The target, a HEPN domain-containing protein, has the sequence MDNSLLDYCNEMASITSSYPDLQNRNIVGRAYYHAFHHAKFHLDSRLDWIQTTTKGGVHMQLYSKLKGYDKEVSSITKLNAEKLYSKLNALKKLRTRADYKLESVITKEIANFSIEESKRISELFIEI

The starting binder, a nanobody (VHH) of 112 residues, has the sequence EVQLVESGGGLVQAGGSLRLSCVASGIIDDDDFLAWYRQPPGNERDWVATILDENTRSADSVKGRFTVSRDNAKNTLYLQMNSLEPEDTATYYCWDDDNKIWGQGTLVTVSS

The predicted pose of the binder on its target:
């Protein structure tokens, strides 16, 4: 799983833009996408995938598994599943704001927060 | 409507510690993006630390010395400031990004 989206986010965060709100929204969205697909890639290799009748796309299926984590179906600990859920959920909330609350300004601090949490998620998988 | 009230500022010698509190008058959610900012005398307001749920980020200038935390049962955001330096002298503000609300500020003065 490459890091090109996170590298893009860091590069964009270092550039002064004529459209800083739009730039920050793009960063938030790309940081979330990076973290989610890193998490899904690693968890798919460590979980018994069972088809689910849970409605919702791939995002909702992953969050349901992390929230209902059972140690016997995965090599990760419950504590790490909870950390991963918390970090992914935080990024999802910021992405939702960036995508759908156009009246709310997305600050540089929010974009940098998203980058850091996305990086921490990738680092978590090195440890587990 | 949420209002934010900071407290805990004061005069402290370099190397000392202070704990700032920011009490919200309404319920704050785990999902609220909350932050501390500071405004040194004659300068612009600078970001200090941010918390969303249990996840935090701090400015490089305070990393390792300042810790942001929250107690949702008390609707309170905290800033624990250790190893204070004269450069930390500022009015400290609590910020709720979701509601776009600032607190009134609390003055911290660090003497050499």
């Amino acid at each position: 799983m490459d890091n090109s989206l996170l590298d893009y986010c860091n590069e964009m965060a270092s550039i002064t833009s004529s459209y800083p709100d739009l730039q920050n929204r793009n960063i938030v969205g790309r940081a979330y996408y990076h973290a989610f697909h890193h998490a899904k890639f690693h968890l798919d290799s460590r979980l018994d995938w069972i088809q689910t009748t849970t409605k919702g796309g791939v995002h909702m299926q992953l969050y349901s598994k992390l929230k209902g984590y059972d140690k016997e179906v995965s090599s990760i600990t419950k504590l790490n599943a909870e950390k991963l859920y918390s970090k992914l959920n935080a990024l999802k909330k910021l992405r939702t704001r960036a995508d759908y609350k156009l009246e709310s300004v997305i600050t540089k601090e929010i974009a940098n927060f998203s980058i850091e949490e996305s990086k921490r998620i990738s680092e978590l998988f090195i440890e587990i | 409507e949420v209002q934010l009230v900071e407290s805990g500022g004061g005069l402290v010698q370099a190397g000392g510690s202070l704990r700032l509190s920011c009490v919200a008058s309404g319920i704050i959610d785990d999902d609220d993006f909350l932050a501390w900012y500071r405004q040194p005398p004659g300068n612009e307001r600078d970001w200090v630390a941010t918390i969303l749920d249990e996840n935090t980020r701090s400015a490089d200038s305070v990393k390792g010395r300042f810790t942001v935390s929250r107690d949702n049962a008390k609707n309170t955001l905290y800033l624990q400031m250790n190893s204070l330096e004269p450069e930390d002298t500022a009015t400290y503000y609590c910020w709720d990004d979701d509601n776009k609300i600032w607190g009134q500020g609390t003055l911290v003065t660090v003497s050499s």

Residues are numbered sequentially along each chain, not by an antibody scheme. The site is largely helical. On the target, Ala90, Leu94, Ile110 and Phe113 form a nonpolar patch, accompanied by polar Ser86, basic Lys87, Lys93, Arg97 and Arg120, and acidic Glu109, Glu116 and Glu117. The binder initially covers the patch with Phe33 of CDR1 and Thr50 and Leu52 of CDR2, while its Asp31 pairs with target Lys93, and its Asp97 and Asp98 with target Arg97.

All structures and binding effects here are computed rather than measured. Each step mutates the working design, meaning the best binder found up to that point.

The first step gives mutant D98Y/K100F, whose predicted binding is greatly diminished. In CDR3, Asp98 forms a salt bridge with target Arg97, and Lys100 hydrogen-bonds to the backbone of target Val105. The aromatic replacements remove both charges and leave no reliable binding pose. Loss of the polar contacts is a plausible cause, though neither mutation can be singled out.

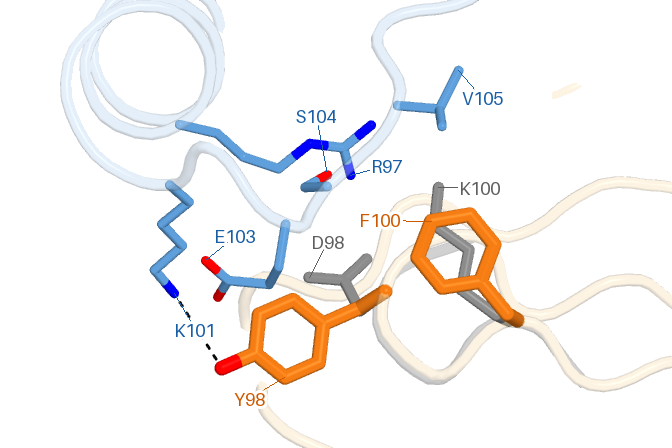
D98Y/K100F near target Arg97 and Val105, with old side chains in gray, new ones in orange and target residues in blue. In every panel, a dashed line is a polar contact in that particular model; the description keeps to bonds found in a majority of the models.

Incorporating R57N/N99R is predicted to leave affinity about the same. In CDR2, Arg57 lies against target Asn112, Phe113 and Glu116, whereas the shorter asparagine reaches only Phe113. Position 99 in CDR3 has no lasting contact in either form. The reach of Arg57 thus appears dispensable, but the starting design is retained.

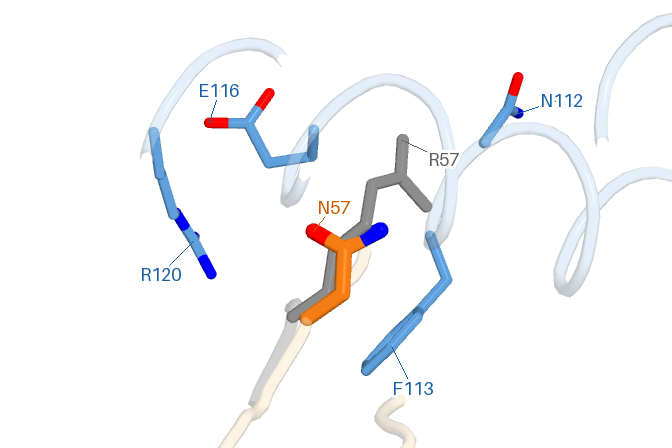
R57N beside target Asn112, Phe113 and Glu116.

Carrying L52I, the nanobody is expected to be a weaker binder than the working design. Leu52 nestles among target Ala90, Leu94 and Phe113, and the variant cannot be placed with confidence. Isoleucine is similarly hydrophobic but branches nearer the backbone, which suggests that the patch is sensitive to shape.

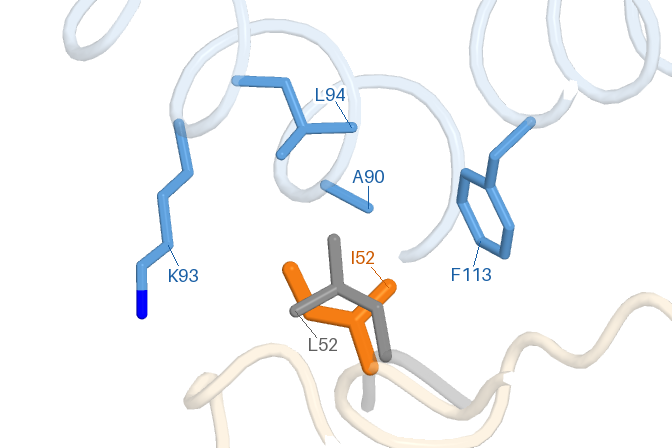
L52I among target Ala90, Lys93, Leu94 and Phe113.

Under D97L, the modelled interface becomes much weaker. Leucine cannot replace the salt bridge from binder Asp97 to target Arg97, and no dependable pose emerges. Because this mutation stands alone, it points to the carboxylate as an anchor for CDR3.

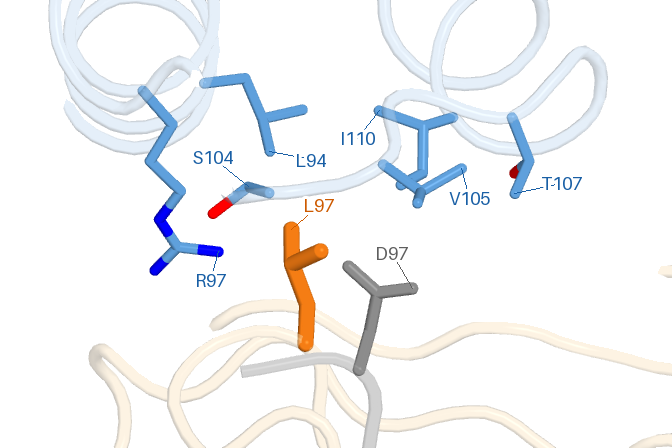
D97L near target Leu94, Arg97 and Ile110.

Given R57N/K100R, the model expects improved binding, and the pair enters the working design. Asn57 keeps contact with target Phe113 and Glu116 but gives up Asn112, while binder Asn55 gains contact with Phe113. Arg100 only grazes target Val105, where lysine made a hydrogen bond. These contacts do not readily explain the gain, and neither mutation is tested alone.

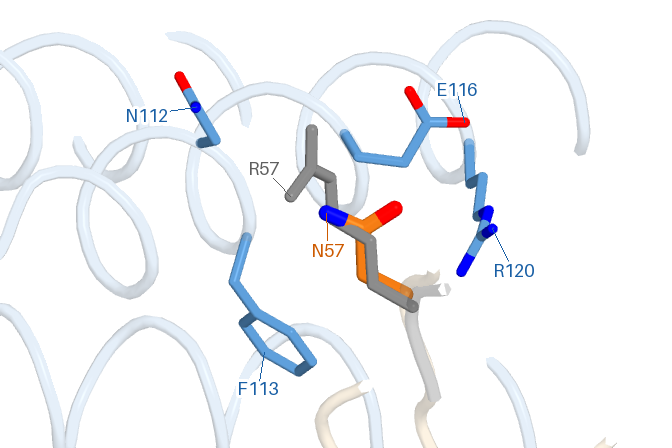
R57N with target Asn112, Phe113, Glu116 and Arg120.

It seems from the prediction that the T56I/R100Y variant binds far less strongly than the working design. Before mutation, the backbone of Thr56 in CDR2 hydrogen-bonds to target Arg120, and Arg100 brushes target Val105. The variant has no trustworthy pose, so a disturbed CDR2 backbone cannot be distinguished from a poorly tolerated ring in CDR3.

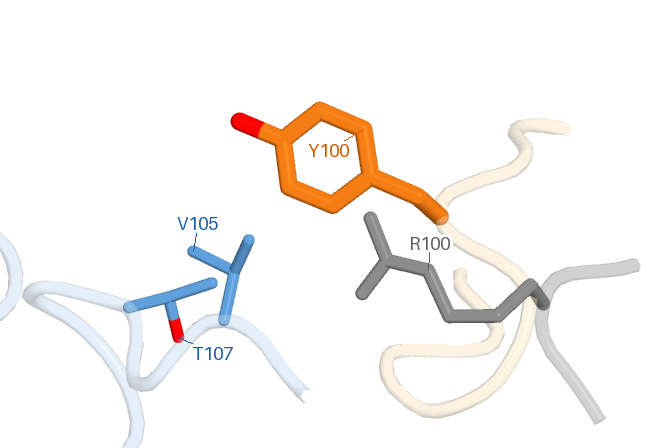
R100Y beside target Val105 and Thr107.

For mutant F33W/N57Y, computed binding is sharply diminished. Phe33 rests against target Leu94, Ile110 and Phe113, and Asn57 against target Phe113 and Glu116. Both replacements are larger, and the complex is no longer well defined. Crowding around target Phe113 is one possible reason.

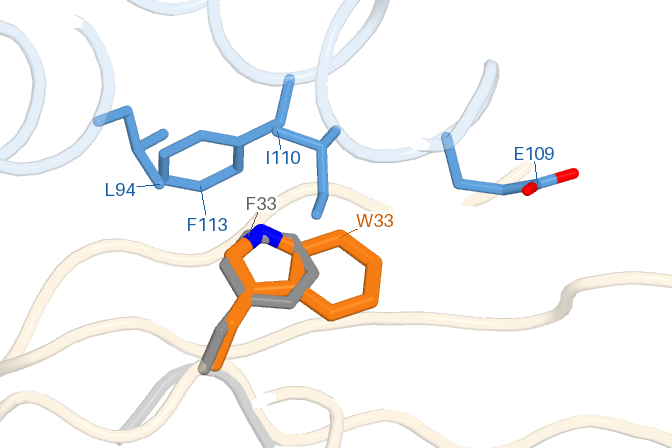
F33W among target Leu94, Glu109, Ile110 and Phe113.

Incorporating T56R/D98R is predicted to reduce affinity severely. Position 56 loses its backbone hydrogen bond to target Arg120, position 98 loses its faint contact with target Arg97, and neither arginine finds a stable partner. Binder Phe33 also parts from target Leu94, although Thr50 gains contact with target Phe113. Both new positive charges replace residues that faced target arginines, so repulsion may contribute.

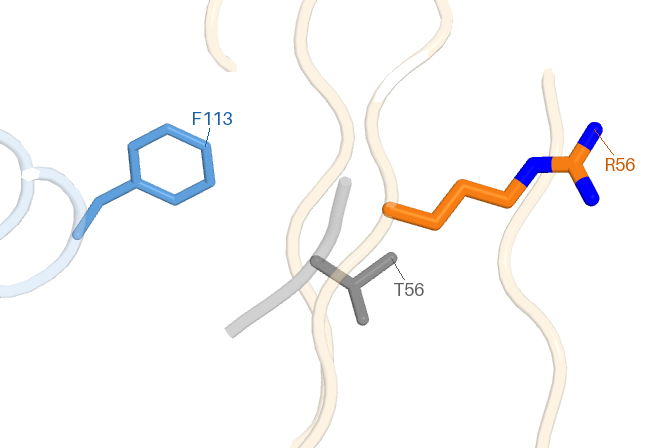
T56R shown with target Phe113.

With N55H/D97A, the nanobody is predicted to be a far weaker binder than the working design. Asn55 in CDR2 hydrogen-bonds to target Ser86 and Lys87 and lies against Phe113 and Glu117, while Asp97 pairs with target Arg97. No convincing pose survives the double mutation. The result agrees with D97L, though the histidine may add a cost of its own.

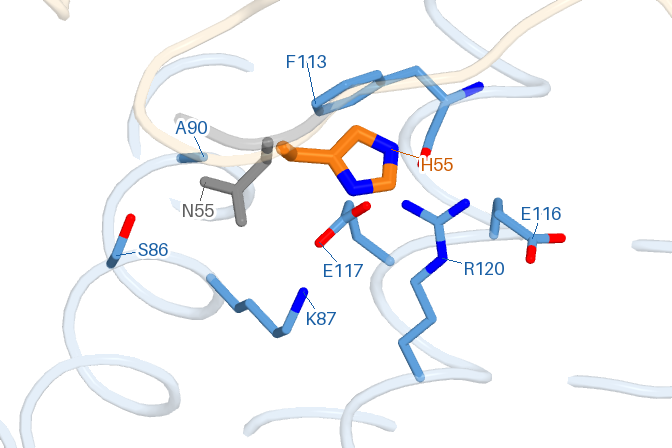
N55H, laid onto the earlier design's pose, near target Ser86, Lys87 and Glu117.

Under D53A/N99H, the computed interface becomes stronger, and both mutations are carried forward. Asp53 in CDR2 gives up a salt bridge with target Lys93, leaving an alanine that just reaches target Ser86. His99, like the asparagine before it, makes no persistent contact. The contacts do not account for the improvement, but they show that a design can advance while losing a salt bridge.

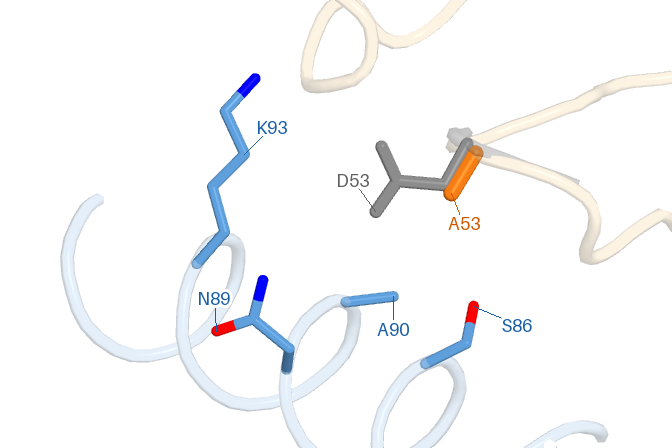
D53A near target Ser86, Asn89, Ala90 and Lys93.

Given D31H, the model expects greatly diminished binding. Asp31 in CDR1 lies against target Lys93 and hydrogen-bonds to it through its own backbone, whereas the histidine variant has no reliable placement. A backbone bond could in principle survive substitution, so the small size or negative charge of aspartate probably matters beside this lysine.

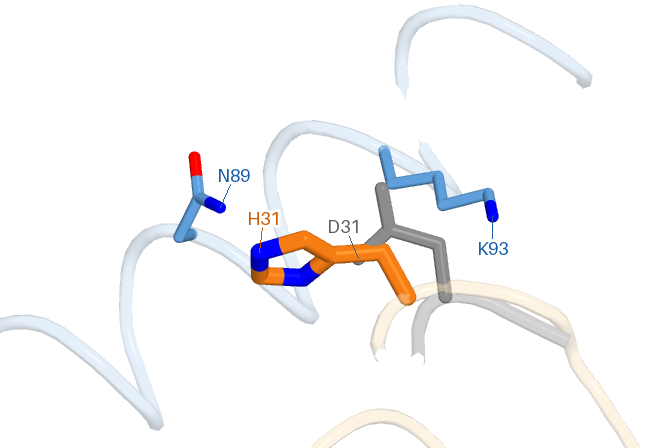
D31H beside target Asn89 and Lys93.

The L52G/N57V variant seems, as modelled, to bind far less strongly than the working design. Leu52 covers target Ala90, Leu94 and Phe113, but glycine scarcely reaches Phe113. Binder Asn55 also loses contact with that ring and its hydrogen bond to the target Ser86 backbone. Val57 adds target Phe113 to its contact with Glu116, and binder Phe33 and Asp97 newly meet target Ala90 and Ile110, respectively. These gains apparently cannot offset the gap left over the nonpolar patch, although the two mutations are not separated.

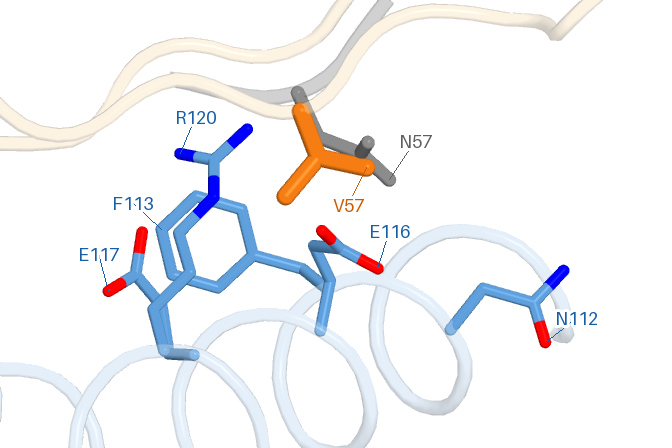
N57V near target Phe113, Glu116 and Glu117.

Mutant N55H shows diminished binding in the prediction. Histidine keeps the hydrogen bonds to target Ser86 and the packing against Lys87, Phe113 and Glu117, and it also rests on Ser86. Its hydrogen bond to target Lys87, however, moves from the side chain to the backbone. Such similar contacts explain little, and the smaller amide may simply fit better.

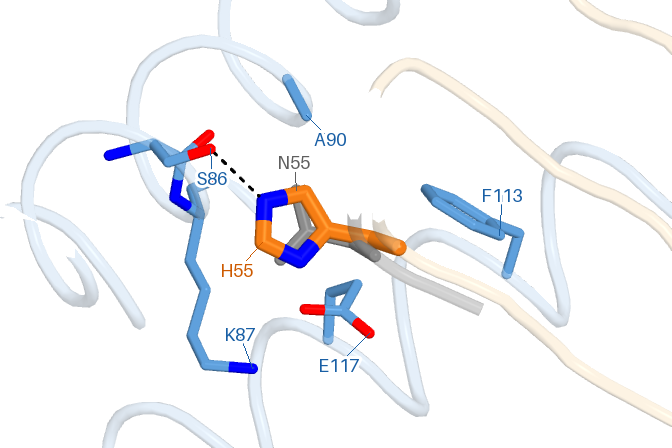
N55H among target Ser86, Lys87, Phe113 and Glu117.

Incorporating L52N/N55R is expected to reduce affinity greatly. The pair puts a polar amide where leucine covers target Ala90, Leu94 and Phe113, and a long cation where asparagine bonds to target Ser86 and Lys87. No credible pose results. Either burial of the amide or repulsion from the lysine could be responsible.

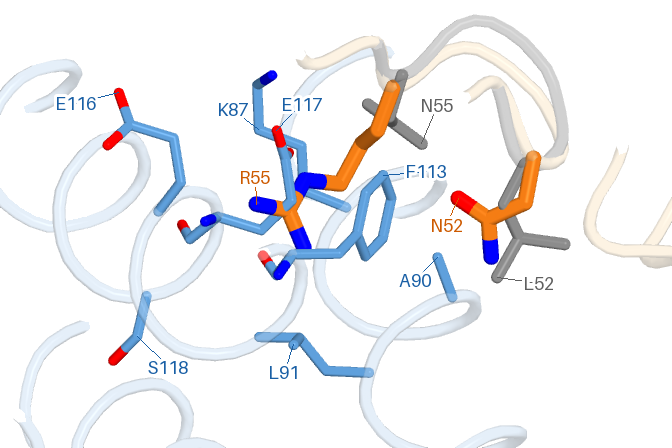
L52N/N55R, laid onto the earlier design's pose, near target Lys87, Ala90, Phe113 and Glu117.

Carrying F33M, the binder is predicted to be little different from the working design, which keeps Phe33. Methionine meets the same target residues, Leu94, Ile110 and Phe113. Nearby, binder Thr50 and Asn57 gain contact with Phe113 as Asn55 loses it, and Leu52 reaches target Lys93. Position 33 therefore appears to need nonpolar coverage more than an aromatic ring.

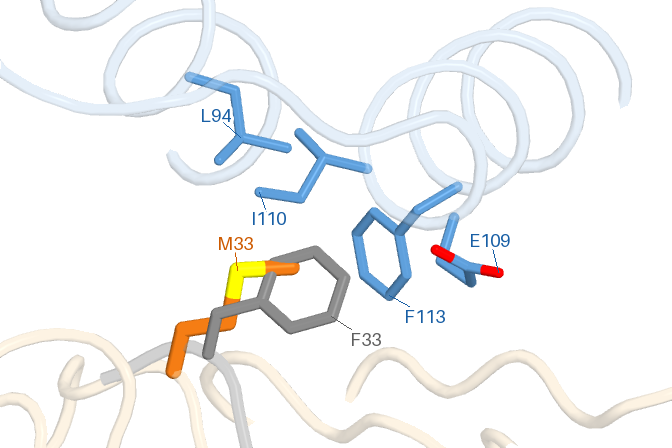
F33M among target Leu94, Ile110 and Phe113.

Under N55D/D97F, the predicted interface becomes weaker. Asp55 trades the hydrogen bonds of asparagine for a salt bridge with target Lys87, but sits close to the like charge of target Glu117. Phe97 loses the bridge to target Arg97 and lies against Glu109 instead. The binder shifts, so that Asn57 bonds to target Lys87 and Glu117 and Ala53 replaces Asp31 against target Lys93, while Trp47 leaves target Glu109 and Leu52 leaves target Phe113. The new interactions seem not to repay those surrendered.

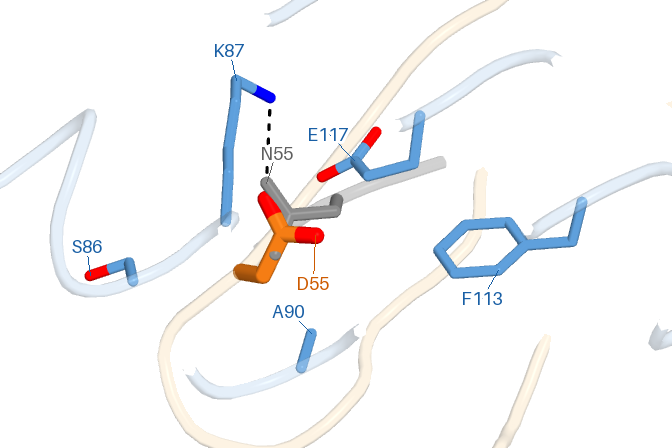
N55D near target Ser86, Lys87 and Glu117.

Given E54W/D97N, the model expects much poorer binding. Glu54 in CDR2 touches and hydrogen-bonds to target Ser86, and Asp97 pairs with target Arg97. The variant yields no secure pose. Asparagine preserves the size of aspartate without its charge, so the result fits a need for an acid at position 97, although the bulky tryptophan may also contribute.

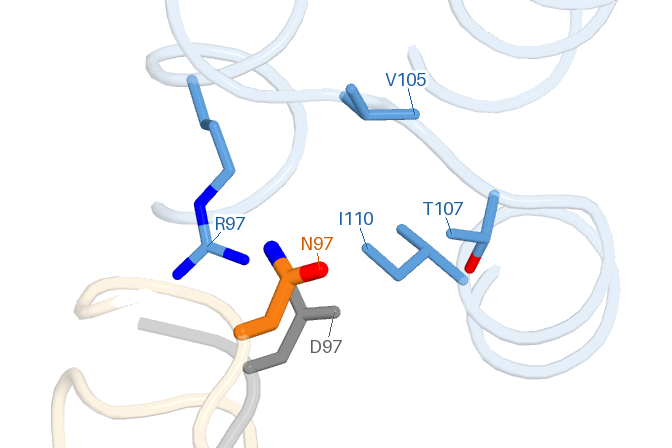
D97N near target Arg97, Val105, Thr107 and Ile110.

It seems from the computation that the L52M variant binds more strongly than the working design, which it replaces. Methionine retains target Ala90, Leu94 and Phe113 and extends to Lys93. Binder Asp32 gains a salt bridge with that lysine and Thr50 meets target Phe113, while Glu54 loses its hydrogen bond to target Ser86. A flexible, unbranched side chain may follow this surface better than either leucine or isoleucine.

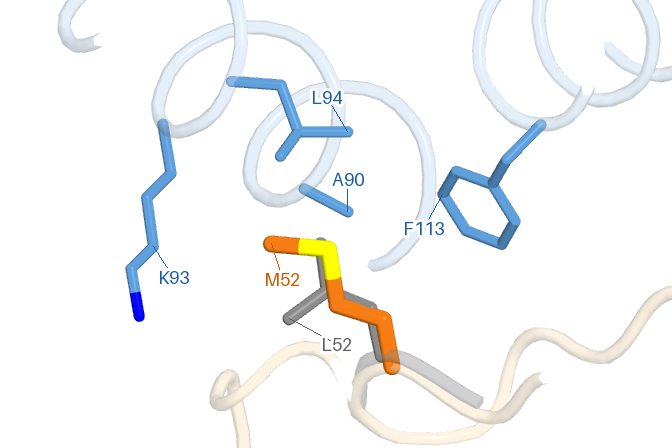
L52M among target Ala90, Lys93, Leu94 and Phe113.

In mutant D31G/D32K, predicted binding is greatly diminished. Both CDR1 aspartates form salt bridges with target Lys93 in the working design, whereas Gly31 hardly reaches it and Lys32 has no steady partner. The pose moves, separating binder Thr50 from target Phe113 and breaking a further bridge between binder Asp98 and Lys93. Removing two acids and adding a base probably undoes the charge complementarity around this lysine.

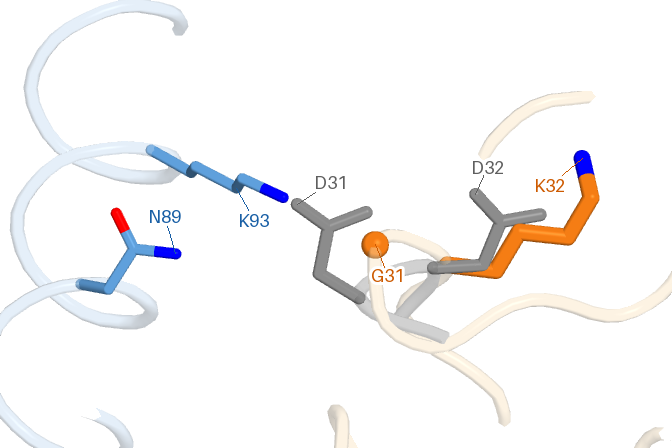
D31G/D32K beside target Asn89 and Lys93.

The best design overall is L52M/D53A/R57N/N99H/K100R, which is predicted to bind far better than the starting nanobody and has a confidently modelled interface.

Its sequence is EVQLVESGGGLVQAGGSLRLSCVASGIIDDDDFLAWYRQPPGNERDWVATIMAENTNSADSVKGRFTVSRDNAKNTLYLQMNSLEPEDTATYYCWDDDHRIWGQGTLVTVSS

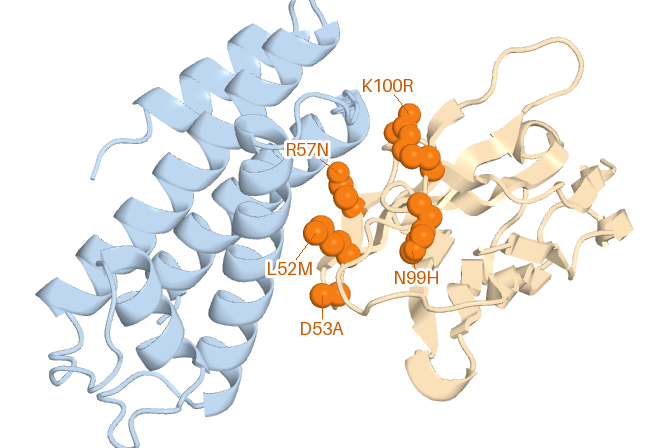
The final complex, with the target in pale blue, the binder in pale orange and side chains that differ from the start as orange spheres.

Against this target, the predictions favor a binder that covers the patch of Ala90, Leu94, Ile110 and Phe113 with well-fitted nonpolar side chains. At binder position 52, methionine is preferred to leucine and leucine to isoleucine, while variants containing glycine or asparagine fare very poorly. Position 33 accepts phenylalanine or methionine, and tryptophan appears only in a strongly disfavored pair. Thr50 adds to this cover, and framework Tyr37 and Trp47 engage target Glu109 beside it.

Around the patch, the predictions favor aspartate at binder position 97, facing target Arg97, and at positions 31, 32 and 98, facing target Lys93. Every variant that replaces one of these acids loses ground, though only positions 31 and 97 are tested singly, and Asp53 shows that not every acid is needed. Asparagine is preferred at position 55, where it bonds to target Ser86 and Lys87, and Thr56 is best retained opposite target Arg120. Position 57 accommodates asparagine, position 99 tolerates change, and position 100 accepts lysine or arginine, with aromatic residues there seen only in disfavored pairs. The changes to avoid are those that uncover or crowd the nonpolar patch, remove the anchoring aspartates, or bring new positive charge against the basic residues of the target.